Scientist: This site on squalene synthase mixes oily side chains with charged ones. How does a minibinder cover the first kind without leaving the second short of partners?

The target sequence is: MQLHDVPLRDGICIFYLVLRALDTIEDDMTLSNDFKLRELPQFHTHLRDETWVMHGVGKGCEAKLLEDYPRVTREFAKLKPCYQKVIEDICAAMAQGMCEFLSRPIVTVADYDQYCHYVAGLVGHGLTRLFAQCGFEDPHLADDLSIANEMGLFLQKTNIIRDYYEDMREDPPRVF

The starting binder, with 73 residues and two helices, is: MKEWALRKARAMQAGLKALFDEMIRKADKNIENSKGDKKRYARAKTMKELVELTYDLLAFFPERVKRRLERQN

Structure prediction before any mutation:
Amino acid sequence: MQLHDVPLRDGICIFYLVLRALDTIEDDMTLSNDFKLRELPQFHTHLRDETWVMHGVGKGCEAKLLEDYPRVTREFAKLKPCYQKVIEDICAAMAQGMCEFLSRPIVTVADYDQYCHYVAGLVGHGLTRLFAQCGFEDPHLADDLSIANEMGLFLQKTNIIRDYYEDMREDPPRVF
Amino acid sequence: MKEWALRKARAMQAGLKALFDEMIRKADKNIENSKGDKKRYARAKTMKELVELTYDLLAFFPERVKRRLERQN
Repeated sequence: MQLHDVPLRDGICIFYLVLRALDTIEDDMTLSNDFKLRELPQFHTHLRDETWVMHGVGKGCEAKLLEDYPRVTREFAKLKPCYQKVIEDICAAMAQGMCEFLSRPIVTVADYDQYCHYVAGLVGHGLTRLFAQCGFEDPHLADDLSIANEMGLFLQKTNIIRDYYEDMREDPPRVF
Repeated sequence: MKEWALRKARAMQAGLKALFDEMIRKADKNIENSKGDKKRYARAKTMKELVELTYDLLAFFPERVKRRLERQN
């Protein structure tokens, strides 16, 4: 198999880098909340701007990711439109959830569930959508995709919010 | 609430690792079983890379939840 015959790997790799870049901006404590509220909702649009970079945000390899972001956006441009849409959709949705929790503390179990949906559940949803697309590109991979099928079934069964909610019913804490 | 949420995040992280350790063992066995066929071997190697990338992506966010909770104090 040639690597060009498995575009799912490229899709997941770019998805990962995009979400790490988004998180780096949200997590940077030197940036004001006003700046984050302006930047995070539009961050996904930078995927279509191969000149966009950000300096002075994050540390180490995360800062380098933002300073070198055109490496990501150039590869994003090569992805099939169906993978591009998944990455854009999830990036936008996660950013909106991050904004909601910039000014709202996580206090209740419901707050925690909602936050985990935005930053973990949406990732699982995006991965499920990416895996669903790969079966249409090479049907001869079906026998070698048993591991991918197991991951797809795991992602479908792993509703991080639902599993988390069921655990809470068995051992629910009181808020405060 | 912070302590309970951190415990849940650690449990989620541990469960994810255990699942993906098993999937990596299966991927390694698939690679070993495919060494007589260059085409299958290449696909088996690519599938292991997919498992590793998927784990890296999923494992990042439980740690991020922990950092968010620590930050709000």

Colleague: We can compare mutations step by step against the baseline, the best design so far. All the structures and outcomes are predictions, untested by experiment.

Scientist: If the binder carries M1Y and L57F, does predicted binding get stronger?

Colleague: No, it weakens, so the baseline stays. Binder Leu57 lies against target Phe15, Tyr16, Val123 and Leu127, whereas Phe57 meets Glu150 and Phe154 in a different pose. The binder's first residue moves from target Thr108 and Val109 to His140. Either mutation could be behind the rearrangement.

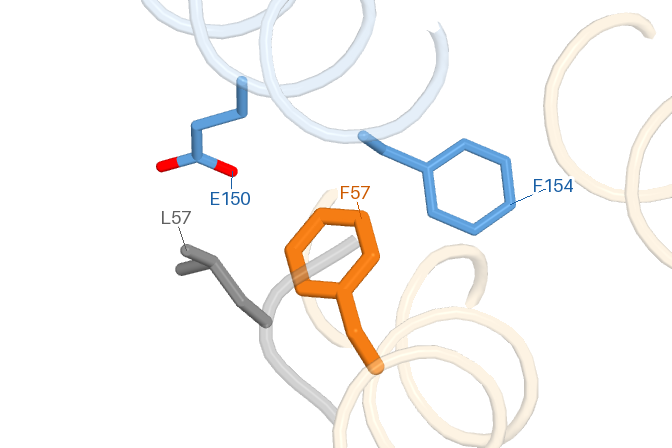
L57F with target Glu150 and Phe154 in blue, the old side chain in gray and the new in orange, and the old binder laid onto the new pose. In every panel, a dashed line is a polar contact in that particular model; the description keeps to bonds found in a majority of the models.

Scientist: Does F61Q sacrifice predicted binding strength?

Colleague: No, it is about preserved, though the baseline keeps Phe61. That second-helix ring touches target Leu19, Met94, Val119, Ala120 and Val123. Glutamine retains the last three, and new contacts elsewhere, such as binder Leu58 with target Phe154, may compensate.

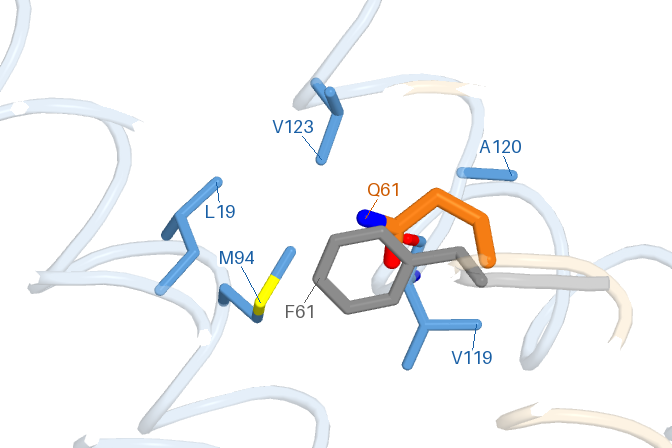
F61Q beside target Leu19, Met94, Val119, Ala120 and Val123.

Scientist: Would you expect L50I to destabilise the complex?

Colleague: No, the complex is likely stabilised, and this becomes the baseline. Isoleucine keeps leucine's contacts with target Leu8 and Arg9 and adds Phe131. It branches closer to the backbone, which may fit this largely hydrophobic patch better.

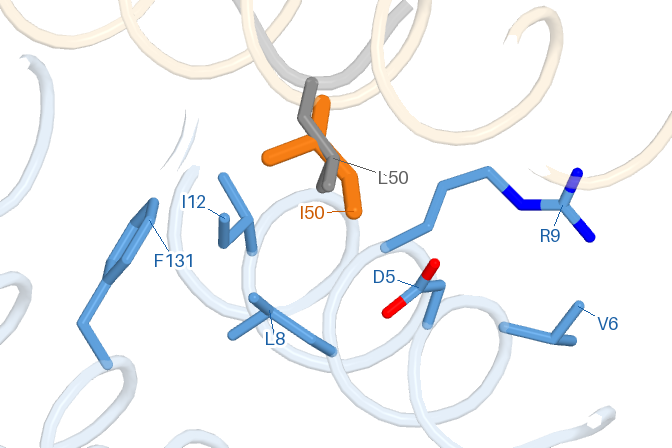
L50I among target Leu8, Arg9, Ile12 and Phe131.

Scientist: With R43Y and T54L, does modelled binding strengthen?

Colleague: No, it weakens, and both are dropped. Binder Tyr43 gains packing and a hydrogen bond to target Asp144 but loses arginine's salt bridge to Asp138. Binder position 54 trades target Met151 for Ile12, Leu127 and Phe131. Lost charge or added bulk could be responsible.

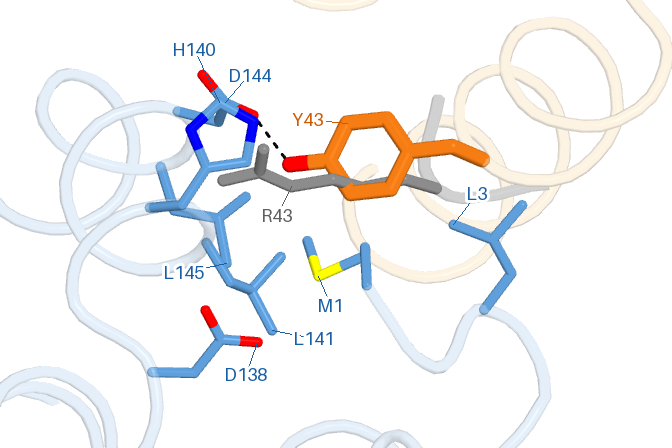
R43Y near target Asp138, Leu141 and Asp144.

Scientist: Do R7K and R43P cost any predicted strength?

Colleague: No, it stays about level, and neither is kept. The binder's arginines give up salt bridges to target Glu170 and Asp138, while the proline touches target His4. Since proline also tends to disrupt helices, the contacts don't explain this tolerance.

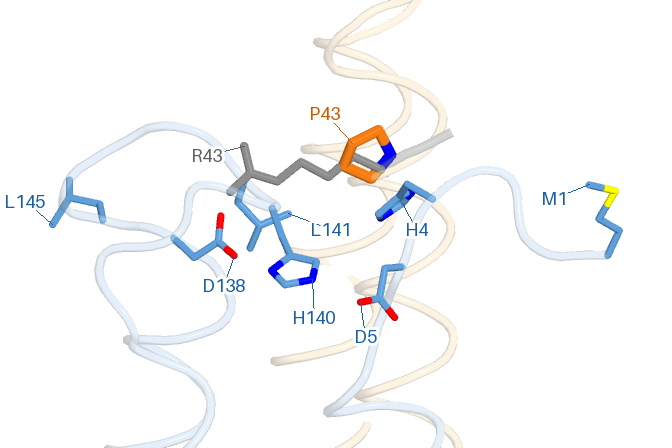
R43P near target His4, Asp138 and His140.

Scientist: Should M1F and L19F destabilise the complex?

Colleague: No, stability likely stays the same, as does the baseline. Binder Phe1 adds target Ile106 and Val107 to Thr108 and Val109, and binder Phe19 adds target Met151 to Phe154. The broader packing brings no evident benefit.

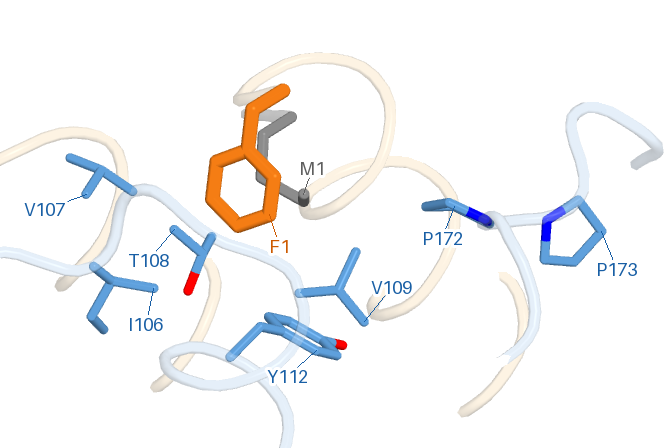
M1F beside target Ile106, Val107, Thr108 and Val109.

Scientist: Would K2G and R68V make computed binding stronger?

Colleague: No, it becomes far weaker, and both are discarded. The variant cannot be placed reliably on the target. In the baseline, binder Lys2 has no lasting contact, while Arg68 hydrogen-bonds to the backbone of target Phe101 and Arg104 and rests against Ile106 and Tyr115. Valine's side chain cannot make those bonds, a plausible cause, although glycine may also loosen the first helix.

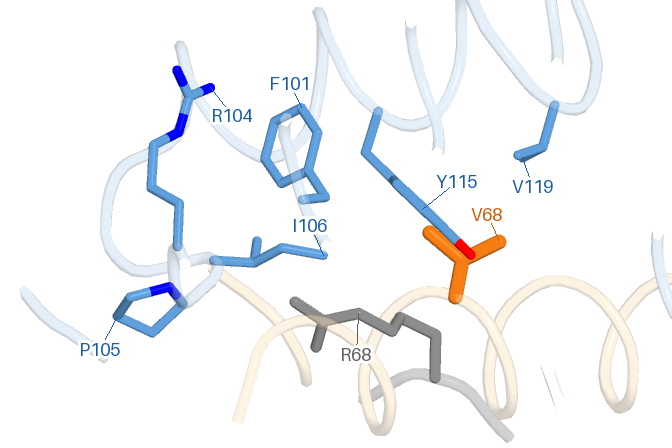
R68V laid onto the earlier pose, with target Phe101, Arg104, Ile106 and Tyr115.

Scientist: Do A9T and R64K sacrifice predicted strength?

Colleague: No, it improves, and both join the baseline. Binder Ala9 only grazes target Tyr112, whereas threonine brings a hydroxyl and hydrogen-bonds to it. Binder Lys64 keeps arginine's salt bridges to target Asp23 and Glu26, loses a hydrogen bond to Tyr115 and gains packing against Val119. This step doesn't separate their contributions.

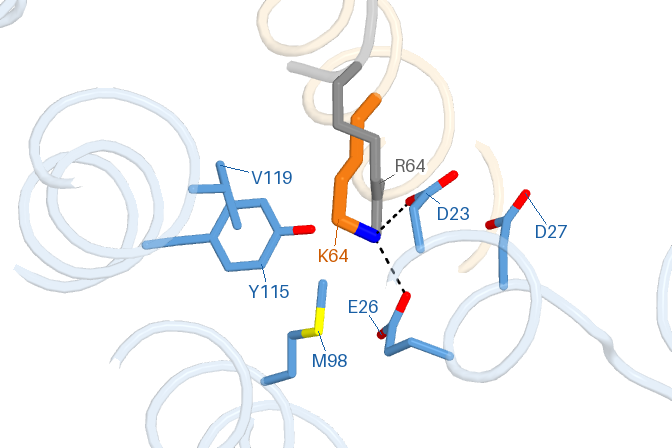
R64K with target Asp23, Glu26, Tyr115 and Val119.

Scientist: Would you expect V65Y and Q72W to destabilise the complex?

Colleague: Yes, it is likely much less stable, so neither stays. Binder Tyr65 keeps valine's contacts with target Tyr115 and Cys116 and adds a hydrogen bond to the latter's backbone. Binder Trp72 still touches target Ile106 but loses glutamine's bond to its backbone. The large rings may be hard to accommodate, though the contacts hardly explain so large a drop.

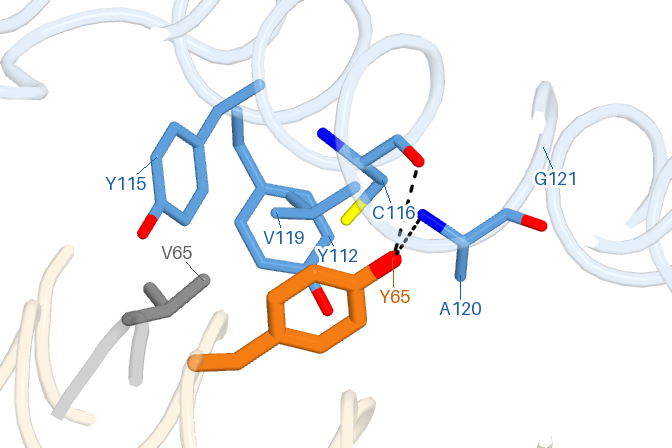
V65Y beside target Tyr112, Tyr115 and Cys116.

Scientist: If the binder carries I50F and L57F, is tighter binding predicted?

Colleague: No, weaker, and the baseline holds. Binder Phe57 adds target Ile12 and Leu19 to leucine's contacts, but binder Phe50 loses target Asp5 and Arg9. Both variants containing L57F fare worse, hinting that the ring is too bulky, yet neither isolates it.

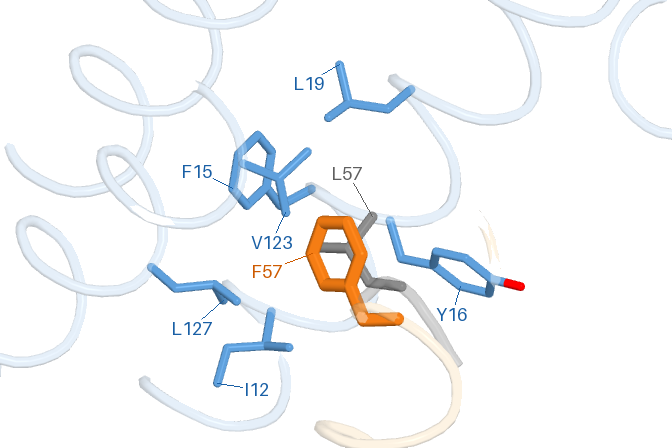
L57F among target Ile12, Phe15, Tyr16, Leu19, Val123 and Leu127.

Scientist: Does L16I give up any modelled affinity?

Colleague: No, it is roughly preserved, and the baseline is unchanged. Binder Leu16, in the first helix, has no consistent partner here, and isoleucine merely brushes target Phe154.

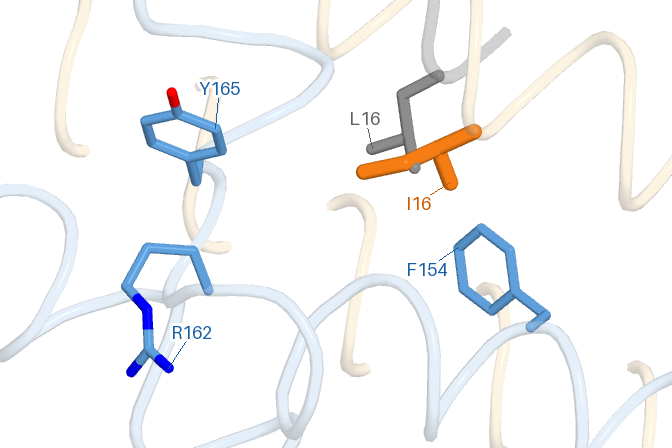
L16I near target Phe154, Arg162 and Tyr165.

Scientist: Is L57A likely to destabilise the complex?

Colleague: No, predicted stability is similar, though leucine stays. Alanine keeps only target Tyr16, losing Phe15, Val123 and Leu127. Binder Phe20 and Thr54 pick up target Met151, which may offset the loss.

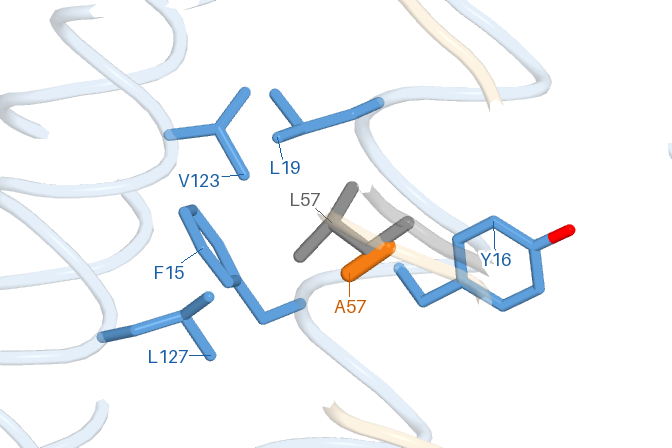
L57A with target Phe15, Tyr16, Val123 and Leu127.

Scientist: Would F60Y and P62L strengthen predicted binding?

Colleague: Yes, and both are carried forward. Binder Tyr60 keeps the ring against target Arg20 and Asp23 and adds a hydrogen bond to Asp23, whose carboxylate suits a hydroxyl. Binder Leu62 just reaches target Ala120, where proline has no steady contact, and removing proline may regularise the second helix. The pose also shifts, so the credit is uncertain.

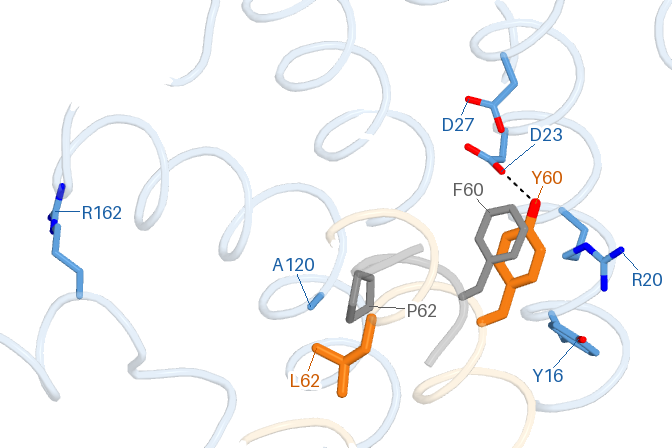
F60Y and P62L with target Arg20, Asp23 and Ala120.

Scientist: Do E49G and Q72M sacrifice computed strength?

Colleague: No, it stays about the same, and neither is adopted. Binder position 49 loses its salt bridge to target Arg9, and Met72 touches target Ile106 without glutamine's hydrogen bond. Both polar links therefore look dispensable.

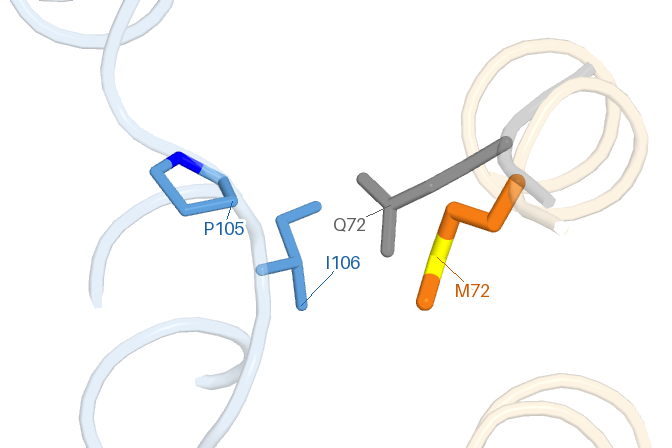
Q72M beside target Pro105 and Ile106.

Scientist: Would you expect L19F and L69M to unsettle the complex?

Colleague: No, stability is likely unchanged, and the baseline stands. Binder Phe19 extends from target Phe154 to Glu150 and Met151, while binder Met69 keeps leucine's partners, target Ile106 and Tyr112. Losses elsewhere, including binder Arg67's salt bridge to target Asp23, may cancel any gain.

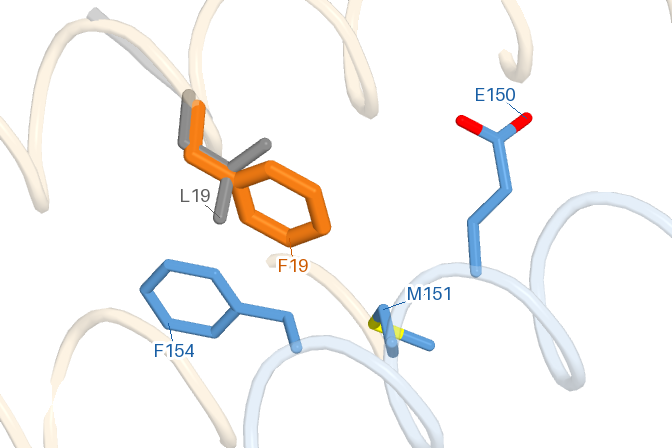
L19F against target Glu150, Met151 and Phe154.

Scientist: With M1S and K39M, does predicted binding get stronger?

Colleague: No, it stays about the same, so neither is kept. Binder Ser1 gives up methionine's packing around target Val109, Tyr112 and Phe176. Binder Met39 skims the target's Met1, where lysine has no regular contact. The packing by the binder's first residue seems to matter little.

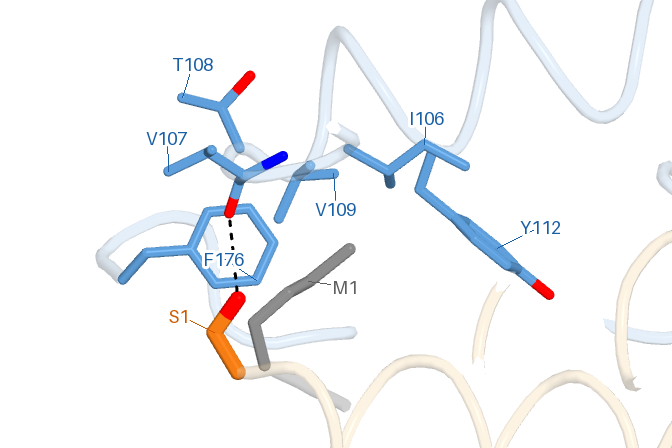
M1S near target Val107, Thr108, Val109, Tyr112 and Phe176.

Scientist: Which design comes out best overall?

Colleague: The one carrying A9T, L50I, F60Y, P62L and R64K, which is predicted to bind far better than the start: MKEWALRKTRAMQAGLKALFDEMIRKADKNIENSKGDKKRYARAKTMKEIVELTYDLLAYFLEKVKRRLERQN

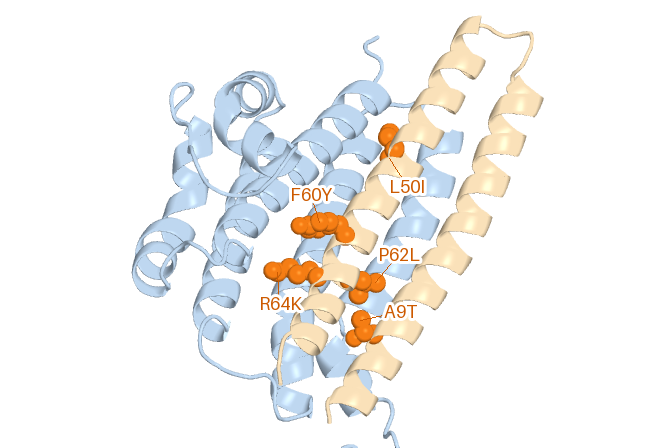
The final complex, with the target pale blue, the binder pale orange and side chains that differ from the start as orange spheres.

Scientist: So what does this target want from a binder?

Colleague: The predictions favor a hydrophobic face on the second helix, with binder Ile50 reaching target Phe131, Leu57 and Phe61 against target Val123, and compact Val65 beside target Cys116. Positions 57 and 61 tolerate alanine and glutamine respectively. On the first helix, binder Leu19 and Phe20 cover target Phe154.

Around that core, they favor hydroxyls at binder positions 9 and 60 for target Tyr112 and Asp23, lysine at 64 for the acidic patch, and leucine at 62, although these mutations only appear in pairs. Binder Arg68 looks worth keeping for its bonds to the target backbone.

The predictions disfavor K2G with R68V and V65Y with Q72W most strongly, followed by the pairs that put bulkier side chains at binder positions 50, 54 or 57. Extra contacts alone do not reliably improve predicted binding.